Engineer: A tyrosine near the start of a helix marks this site on the target, a PadR N-terminal domain-containing transcription regulator from Actinomycetes.

The target sequence is MTRAAFFVLTALADQPRHGYGILRETEELSGGEVQLRVGTLYGVLDRLTADGLIVLDREEVQQGRLRRYYRLTDDGVAALDAEAERMAAGAGAAKRRIAEGRRVRPAAEGPAGLEPPTAPGLAGGYA

The starting minibinder is SEVEEQIEKLKKYYKENGIEELPSEDMKEIKEVAKKGSGSESEKAALKLIDYLFQFVNDMIDQ

The two are predicted to dock like this:
């Protein structure tokens, strides 16, 4: 599952949303790290629809403007839940390894501001 | 061309709805996709991106 797909599914986990709402929620959920172009967003939605993980929830016409809302299917919920569980296990393993390293070799009695950077392995660990 | 006509319609639609910020990276992509080839495949791909931007602006208007 790509990082974009993960955050799109997460954005839909609490309620149906239209494309603009999904894009904004994906950005917020990822702390600004996933900023999708419109074309990329709809490409992801098309793929998730084709995979049976999302469906059109409803269409509304408001002041002559068509809006499409998407929701997770049961398969989409299951896929998101499984991915989230796998990520939590990996995050736990990383935190345990960091704590073990601090006991054996306290690397930083110094600056507390040297928190681990965003690890590339987390982005690559499940794609 | 049809792509150029639809781009102008899209810009007008954004402006008419008070949306000053066009998604500049998507607009650039439309032009790049249209330039890649002279065939109907590149034209269809560009028109599909334009249609996504029409859908997207409809969502934005109430936000």
């Amino acid at each position: 599952m790509t990082r974009a797909a993960f955050f799109v599914l997460t954005a839909l986990a609490d309620q149906p949303r239209h494309g603009y709402g999904i894009l904004r929620e994906t950005e917020e959920l990822s702390g600004g790290e996933v900023q999708l172009r419109v074309g990329t967003l709809y490409g992801v939605l098309d793929r998730l629809t084709a995979d049976g993980l999302i469906v059109l929830d409803r269409e509304e016409v408001q002041q002559g403007r068509l809006r499409r809302y998407y929701r997770l299917t049961d398969d989409g919920v299951a896929a998101l839940d499984a991915e989230a569980e796998r990520m939590a296990a990996g995050a736990g393993a990383a935190k345990r390894r960091i704590a073990e390293g601090r006991r054996v070799r306290p690397a930083a009695e110094g600056p507390a501001g040297l928190e681990p950077p965003t690890a590339p392995g987390l982005a690559g660990g499940y794609a | 061309s049809e792509v150029e006509e639809q781009i102008e319609k899209l810009k007008k639609y954004y402006k008419e709805n008070g949306i000053e910020e066009l998604p500049s990276e998507d607009m650039k992509e439309i032009k790049e996709v249209a330039k890649k080839g002279s065939g109907s495949e590149s034209e269809k791909a560009a028109l599909k991106l334009i249609d996504y931007l029409f859908q997207f602006v409809n969502d934005m208007i109430d936000q």

How do they meet?

Analyst: Every structure and binding effect here is a prediction model's judgment of the interface, with nothing measured. That tyrosine is the target's Tyr20. Binder Phe56 lies against it and target Gly19, Leu23, Val38 and Tyr42, with binder Asp59 alongside. The binder's second helix meets target Arg37 and Val38, while its tail runs past target Arg65 and Arg67. The best design so far serves as the template for each round.

Engineer: What comes of editing the binder's Phe56 to His and Asp59 to Ser?

Analyst: Computed binding goes down sharply, and no reliable pose emerges. His is more polar than the Phe it replaces, and Ser lacks the carboxylate that hydrogen-bonds to target Tyr42 and the backbone of Gly19 and Tyr20. Either loss could be responsible.

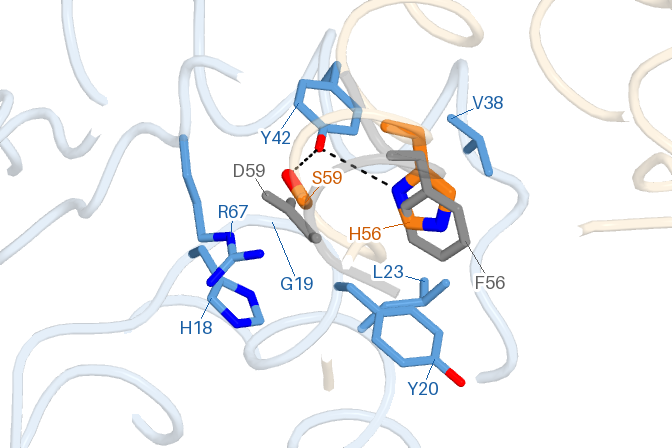
Phe56 to His and Asp59 to Ser near target Tyr20 and Tyr42, with old side chains gray, new ones orange and target residues blue. Throughout, dashed lines are the polar contacts of just the one model drawn; the text follows the consensus of the predictions, so the two can differ.

Engineer: And Gln55 to Thr, Phe56 to Leu and Asn58 to Glu?

Analyst: Again computed binding goes far down, with no dependable placement. In the template, these third-helix residues hydrogen-bond to target Arg68, cover the patch around Leu23 and lean on Arg65, respectively. Their effects can't be separated.

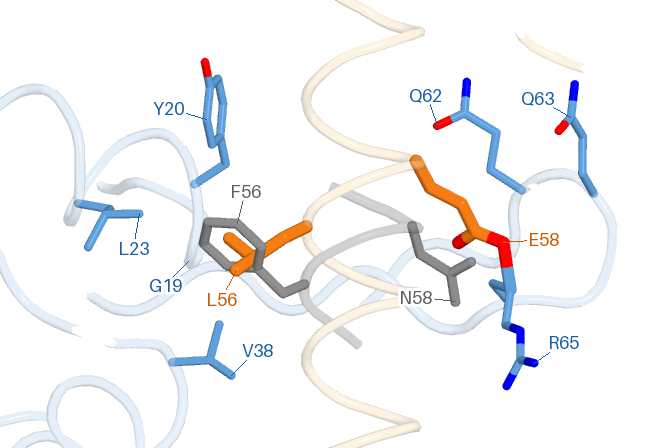
Phe56 to Leu and Asn58 to Glu, with target Tyr20, Val38 and Arg65.

Engineer: How about Leu49 to Ile, Tyr52 to Ala and Ile61 to Met?

Analyst: Computed binding holds about level, so the template stays. Ile49 only grazes target Gly39, as Leu does. Ala52 still touches target Tyr42 but loses the hydrogen bond to Asp46, while Met61 keeps target Arg65 and adds a backbone hydrogen bond to Arg67. The ring at binder position 52 seems dispensable in this combination.

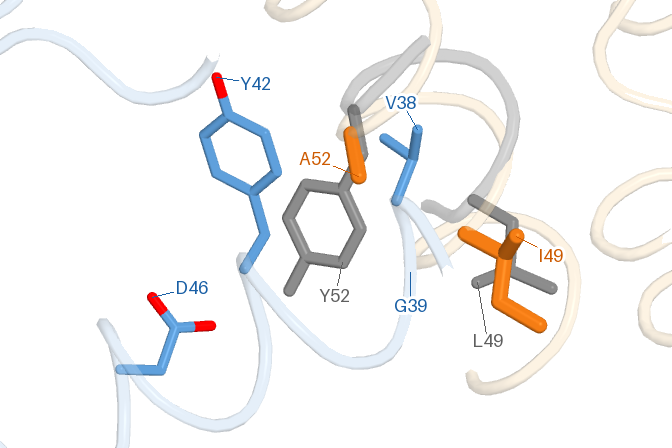
Tyr52 to Ala and Leu49 to Ile beside target Gly39, Tyr42 and Asp46.

Engineer: What about Asp26 to Val, Glu29 to Phe and Tyr52 to Phe?

Analyst: There is little change in computed binding. The second-helix edits give up a salt bridge to target Arg37 and hydrogen bonds to the backbone of Val38 and Gly39. Phe52 spreads across target Val38, Leu41, Tyr42 and Leu45, and binder Asp51 pairs with target Arg68, which may compensate.

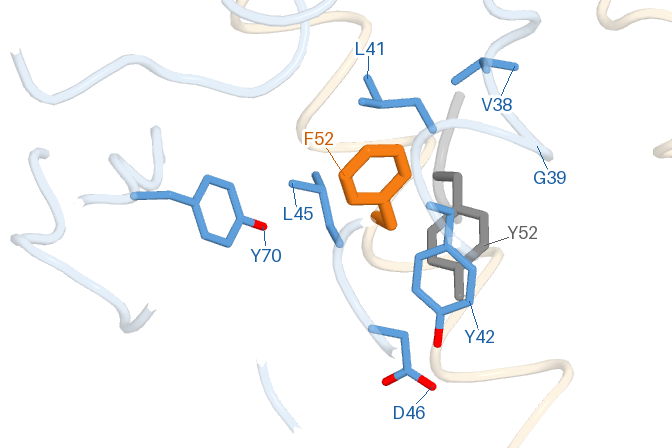
Tyr52 to Phe among target Val38, Leu41, Tyr42 and Leu45.

Engineer: Asp26 to Leu, Tyr52 to Ser and Phe56 to Gln?

Analyst: Computed binding goes down steeply, leaving the pose uncertain. Both aromatic rings resting on target Tyr42 give way to polar groups, and Leu cannot make Asp26's side-chain hydrogen bonds. Lost nonpolar packing is a plausible cause.

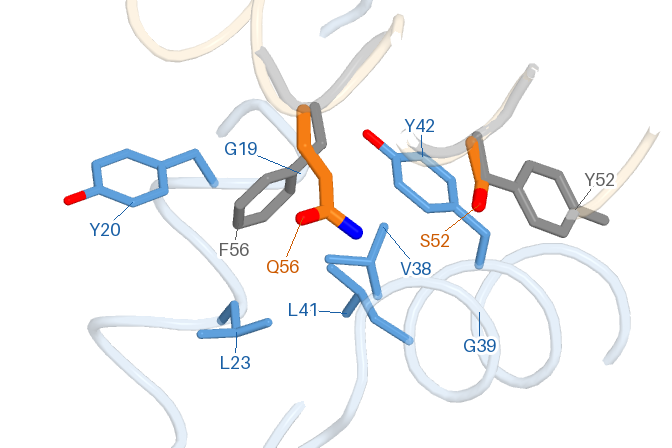
Phe56 to Gln and Tyr52 to Ser, overlaid on the template's pose near target Val38 and Tyr42.

Engineer: What follows from Glu41 to Lys, Asn58 to Asp and Gln63 to Asn?

Analyst: Computed binding stays about the same. Binder position 41 has no lasting contact either way, and Asn63 keeps the hydrogen bond to target His18. Asp58 gains a salt bridge to target Arg65, but binder Asp62 loses its own to target Arg67, possibly an even trade.

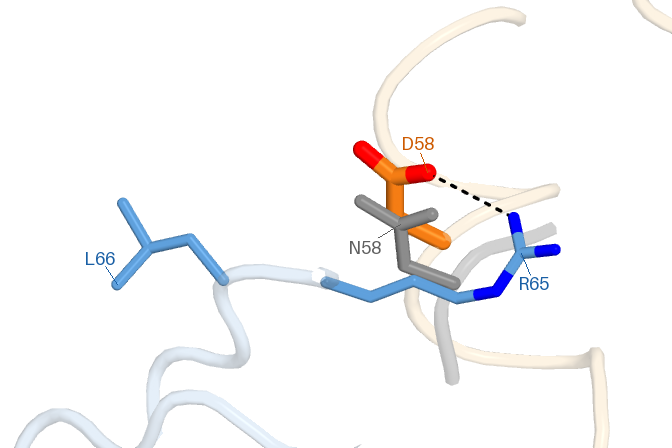
Asn58 to Asp beside target Arg65 and Leu66.

Engineer: And Asn17 to Arg with Leu53 to Phe?

Analyst: Computed binding goes down. Arg17, in the first helix, loses the hydrogen bond to target Arg65, perhaps through charge repulsion. Phe53 still meets target Val38, but binder Asp26 lets go of the target backbone there, so the larger ring may disturb the fit.

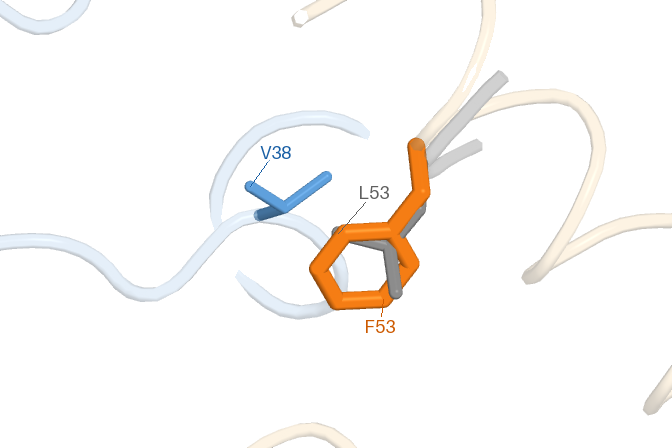
Leu53 to Phe beside target Val38.

Engineer: How do Glu25 to Gln, Asn58 to Glu and Gln63 to Gly fare?

Analyst: They send computed binding far down, without a trustworthy pose. The original residues touch target Arg37, Arg65 and His18, respectively. Glu58 also features in an earlier steep drop, but neither round isolates it.

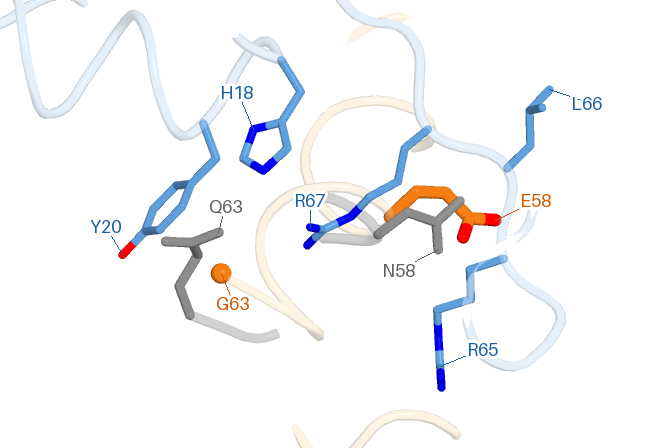
Asn58 to Glu and Gln63 to Gly near target His18, Arg65 and Arg67.

Engineer: What does Asp59 to Arg do alone?

Analyst: Computed binding goes down heavily, and the binder can't be placed with confidence. Asp59 accepts hydrogen bonds from the backbone of target Gly19 and Tyr20, where a helix begins. Exposed amide groups there suit a short, negative side chain, so Arg probably fails on both charge and size.

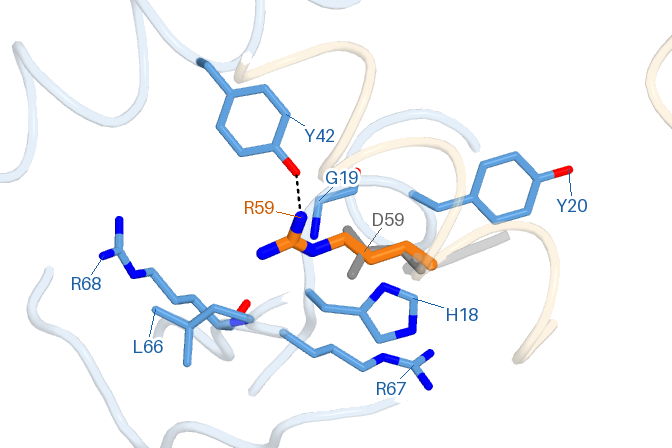
Asp59 to Arg with target His18, Gly19, Tyr20 and Tyr42.

Engineer: And Tyr14 to Ala?

Analyst: Computed binding goes up, and this becomes the template. Neither side chain at this first-helix position steadily touches the target. Binder Ile61 gains a backbone hydrogen bond to target Arg67, but the contacts offer no direct explanation.

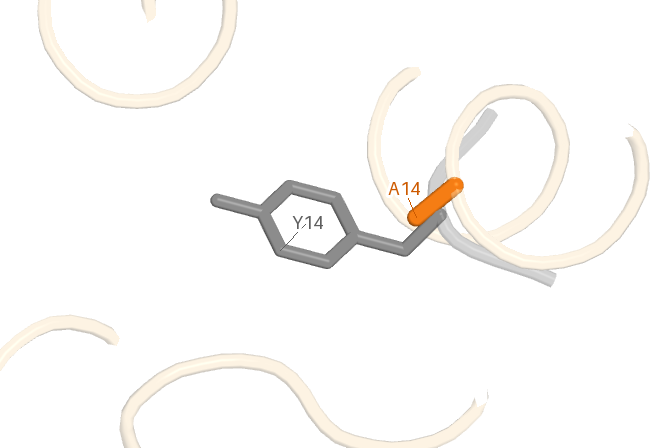
Tyr14 to Ala, with no target residue near enough to draw.

Engineer: What about Asp26 to Asn, Gln55 to Ala and Ile61 to His?

Analyst: Computed binding goes down a long way. Asn26 merely brushes target Val38, Ala55 loses target Tyr42 and Arg68, and His61 leaves target Arg65 and Arg67. Binder Glu29 takes over Asp26's hydrogen bonds but gives up its salt bridge, so the interface appears to loosen in several places.

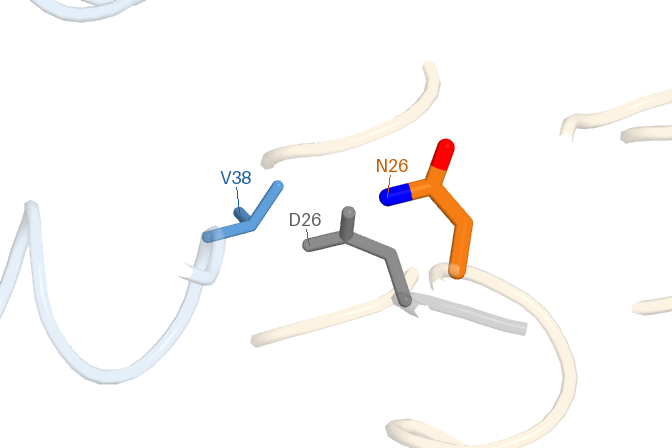
Asp26 to Asn near target Val38, with the old binder overlaid on the new pose.

Engineer: Pro23 to Leu and Gln63 to Tyr?

Analyst: That pair takes computed binding down. Tyr63 extends the tail's contact from target Tyr20 to His18 and Gly21, yet binder Asp26 and Glu29 lose hold of target Arg37. Replacing the rigid loop proline, which only skims target Val38, may unsettle the second helix.

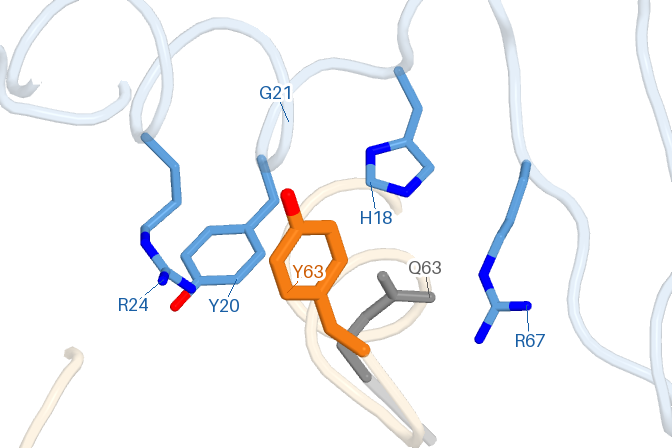
Gln63 to Tyr near target His18, Tyr20 and Gly21.

Engineer: How about Asp26 to Tyr, Gln55 to Asp and Asn58 to Ile?

Analyst: Computed binding goes down sharply, with no credible pose to inspect. A bulky ring replaces the small acid at the backbone of target Val38 and Gly39, while the side chains facing target Arg68 and Arg65 also change. Any of these could contribute.

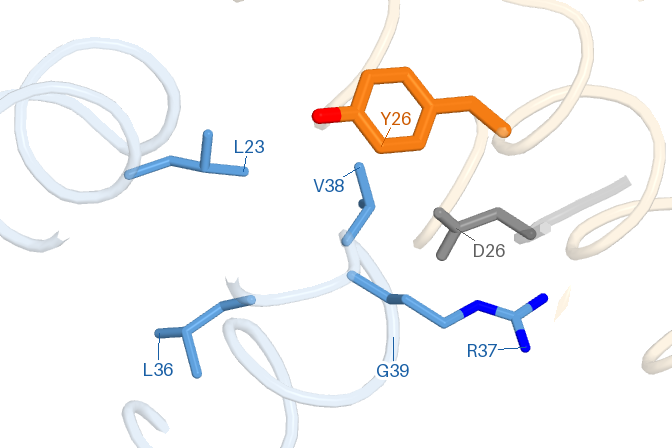
Asp26 to Tyr near target Arg37, Val38 and Gly39.

Engineer: And Asp26 to Tyr paired with Tyr13 to Lys?

Analyst: Here too computed binding goes far down. Tyr26 touches target Val38 without Asp's hydrogen bonds, and binder Glu25 and Glu29 both lose target Arg37. Lys13 gives up only a faint touch on target Arg65, making Tyr26 the likelier cause, though unproven.

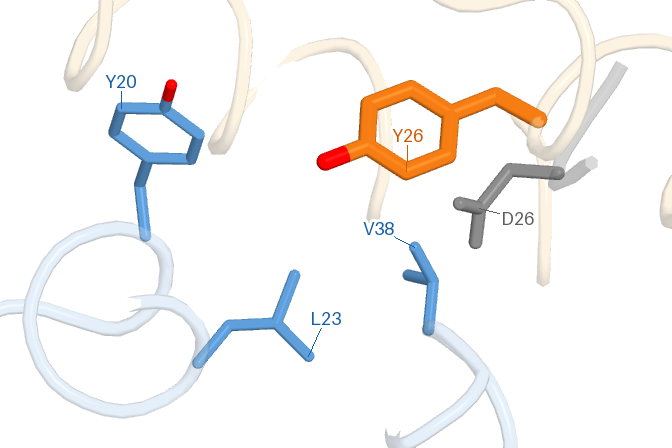
Asp26 to Tyr near target Tyr20, Leu23 and Val38, with the old binder overlaid on the new pose.

Engineer: What comes of Asn17 to Leu, Phe56 to Ile and Gln63 to Tyr?

Analyst: Computed binding goes up, and all three edits enter the template. Ile56 keeps Phe's contacts except target Leu23, so that patch apparently needs no aromatic ring. Tyr63 lies across target His18, Tyr20, Gly21 and Arg24. Leu17 trades the hydrogen bond to target Arg65 for contact with the target's own Gln63. Broader tail packing may help, but no edit earns sole credit.

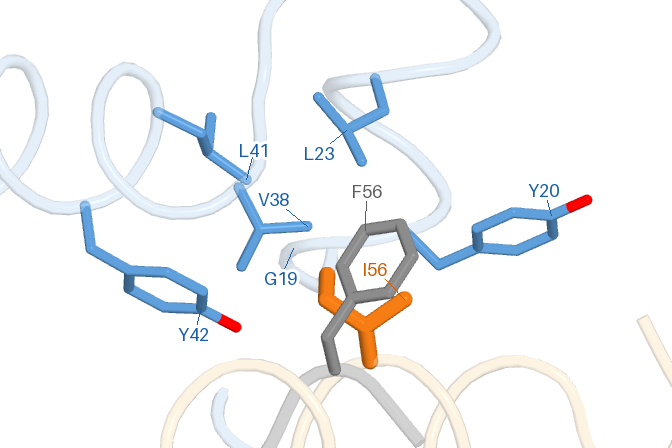
Phe56 to Ile among target Tyr20, Leu23, Val38 and Tyr42.

Engineer: What does Met60 to Ala do?

Analyst: It leaves computed binding essentially unchanged, and the template keeps Met. Ala still reaches target Tyr20, and binder Ile56 picks up target Leu23, suggesting the long side chain adds little.

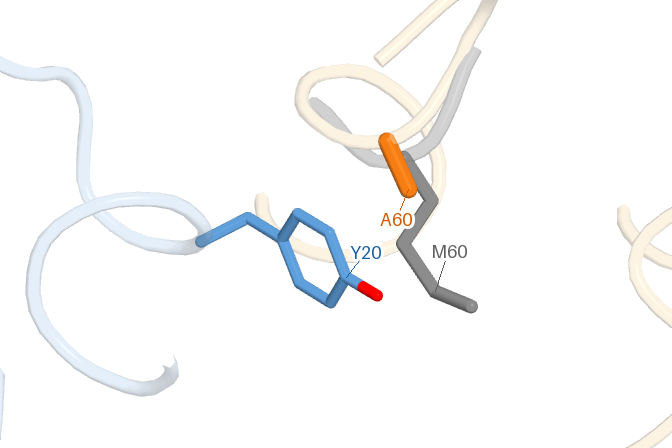
Met60 to Ala beside target Tyr20.

Engineer: And Met60 to Ala together with Leu17 to Asn?

Analyst: Computed binding goes up, so both are carried forward. Ala60 stays on target Tyr20, while the restored Asn17 leaves target Gln63 and grazes Arg65. Binder Glu25 regains target Arg37, and binder Ile56 reaches target Leu23. Since Ala60 alone is neutral, Asn17 seems to make the difference in this pairing, though its faint contact doesn't explain why.

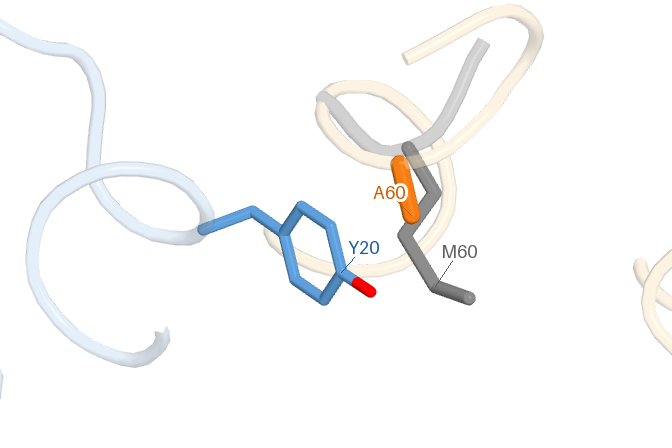
Met60 to Ala, shown with target Tyr20.

Engineer: Gln55 to Arg and Asp59 to Asn?

Analyst: Computed binding goes down steeply, and the pose becomes unreliable. Asn resembles Asp in shape but brings no charge to the backbone of target Gly19 and Tyr20. Arg55 replaces a residue resting on target Tyr42 and could repel target Arg68. Both may hurt.

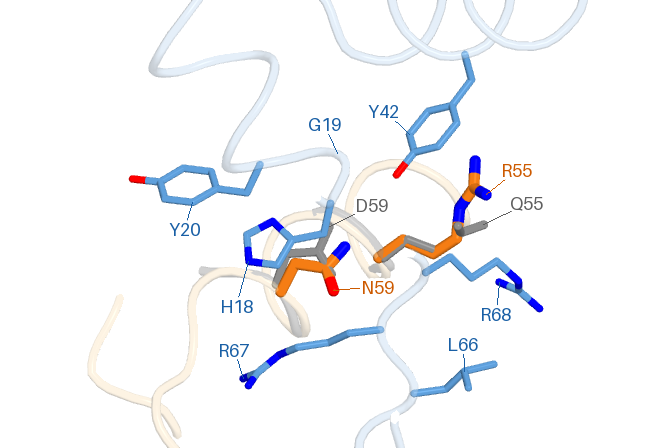
Asp59 to Asn and Gln55 to Arg, overlaid on the template's pose near target Tyr20, Tyr42 and Arg68.

Engineer: And Gln55 to Tyr?

Analyst: Computed binding hardly moves, and Gln stays. Tyr55 exchanges target Tyr42 for Leu66 and Arg68, hydrogen-bonding to the latter, apparently for no net gain.

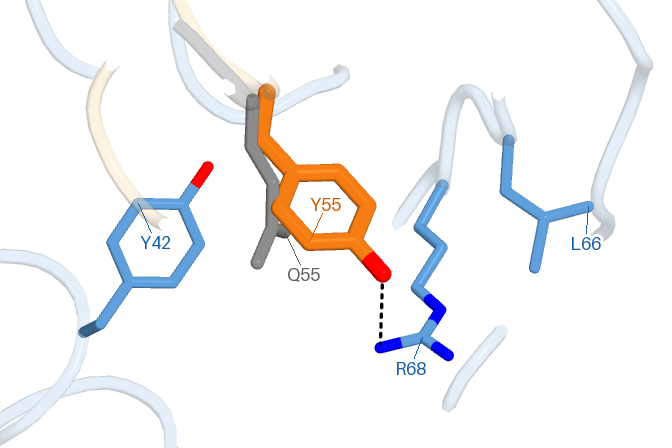
Gln55 to Tyr with target Tyr42, Leu66 and Arg68.

Engineer: Which design comes out best overall?

Analyst: The one carrying Tyr14 to Ala, Phe56 to Ile, Met60 to Ala and Gln63 to Tyr. Its computed binding is far above the start's, and its interface is confidently predicted.

Its sequence is SEVEEQIEKLKKYAKENGIEELPSEDMKEIKEVAKKGSGSESEKAALKLIDYLFQIVNDAIDY

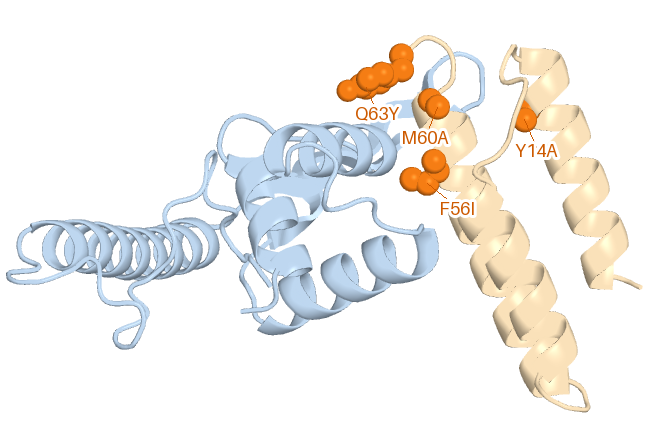
The whole final complex, with the target pale blue, the binder pale orange and side chains that differ from the start as orange spheres.

Engineer: So what does this target want from a binder?

Analyst: The predictions most clearly favor Asp at binder position 59, capping the target helix at Gly19 and Tyr20. Beside it, they favor a hydrophobic Ile or Phe at 56, against target Leu23, Val38 and Tyr42. His, Gln and even Leu there appear only in combinations that fare badly.

On the binder's second helix, they favor acidic Glu25, Asp26 and Glu29 facing target Arg37 and Val38, although a more hydrophobic arrangement including Phe52 is tolerated. The best design also holds target Arg65 and Arg67 through binder Asn58 and Ile61, and covers target Tyr20 with a small Ala60 and a broad Tyr63. Binder positions 52 and 55 allow some variety, while Ala14 and Asn17 seem to help indirectly. The predictions argue against Arg at 59 and, less certainly because other edits accompany them, against Ser or Asn at 59, Tyr at 26 and Glu at 58.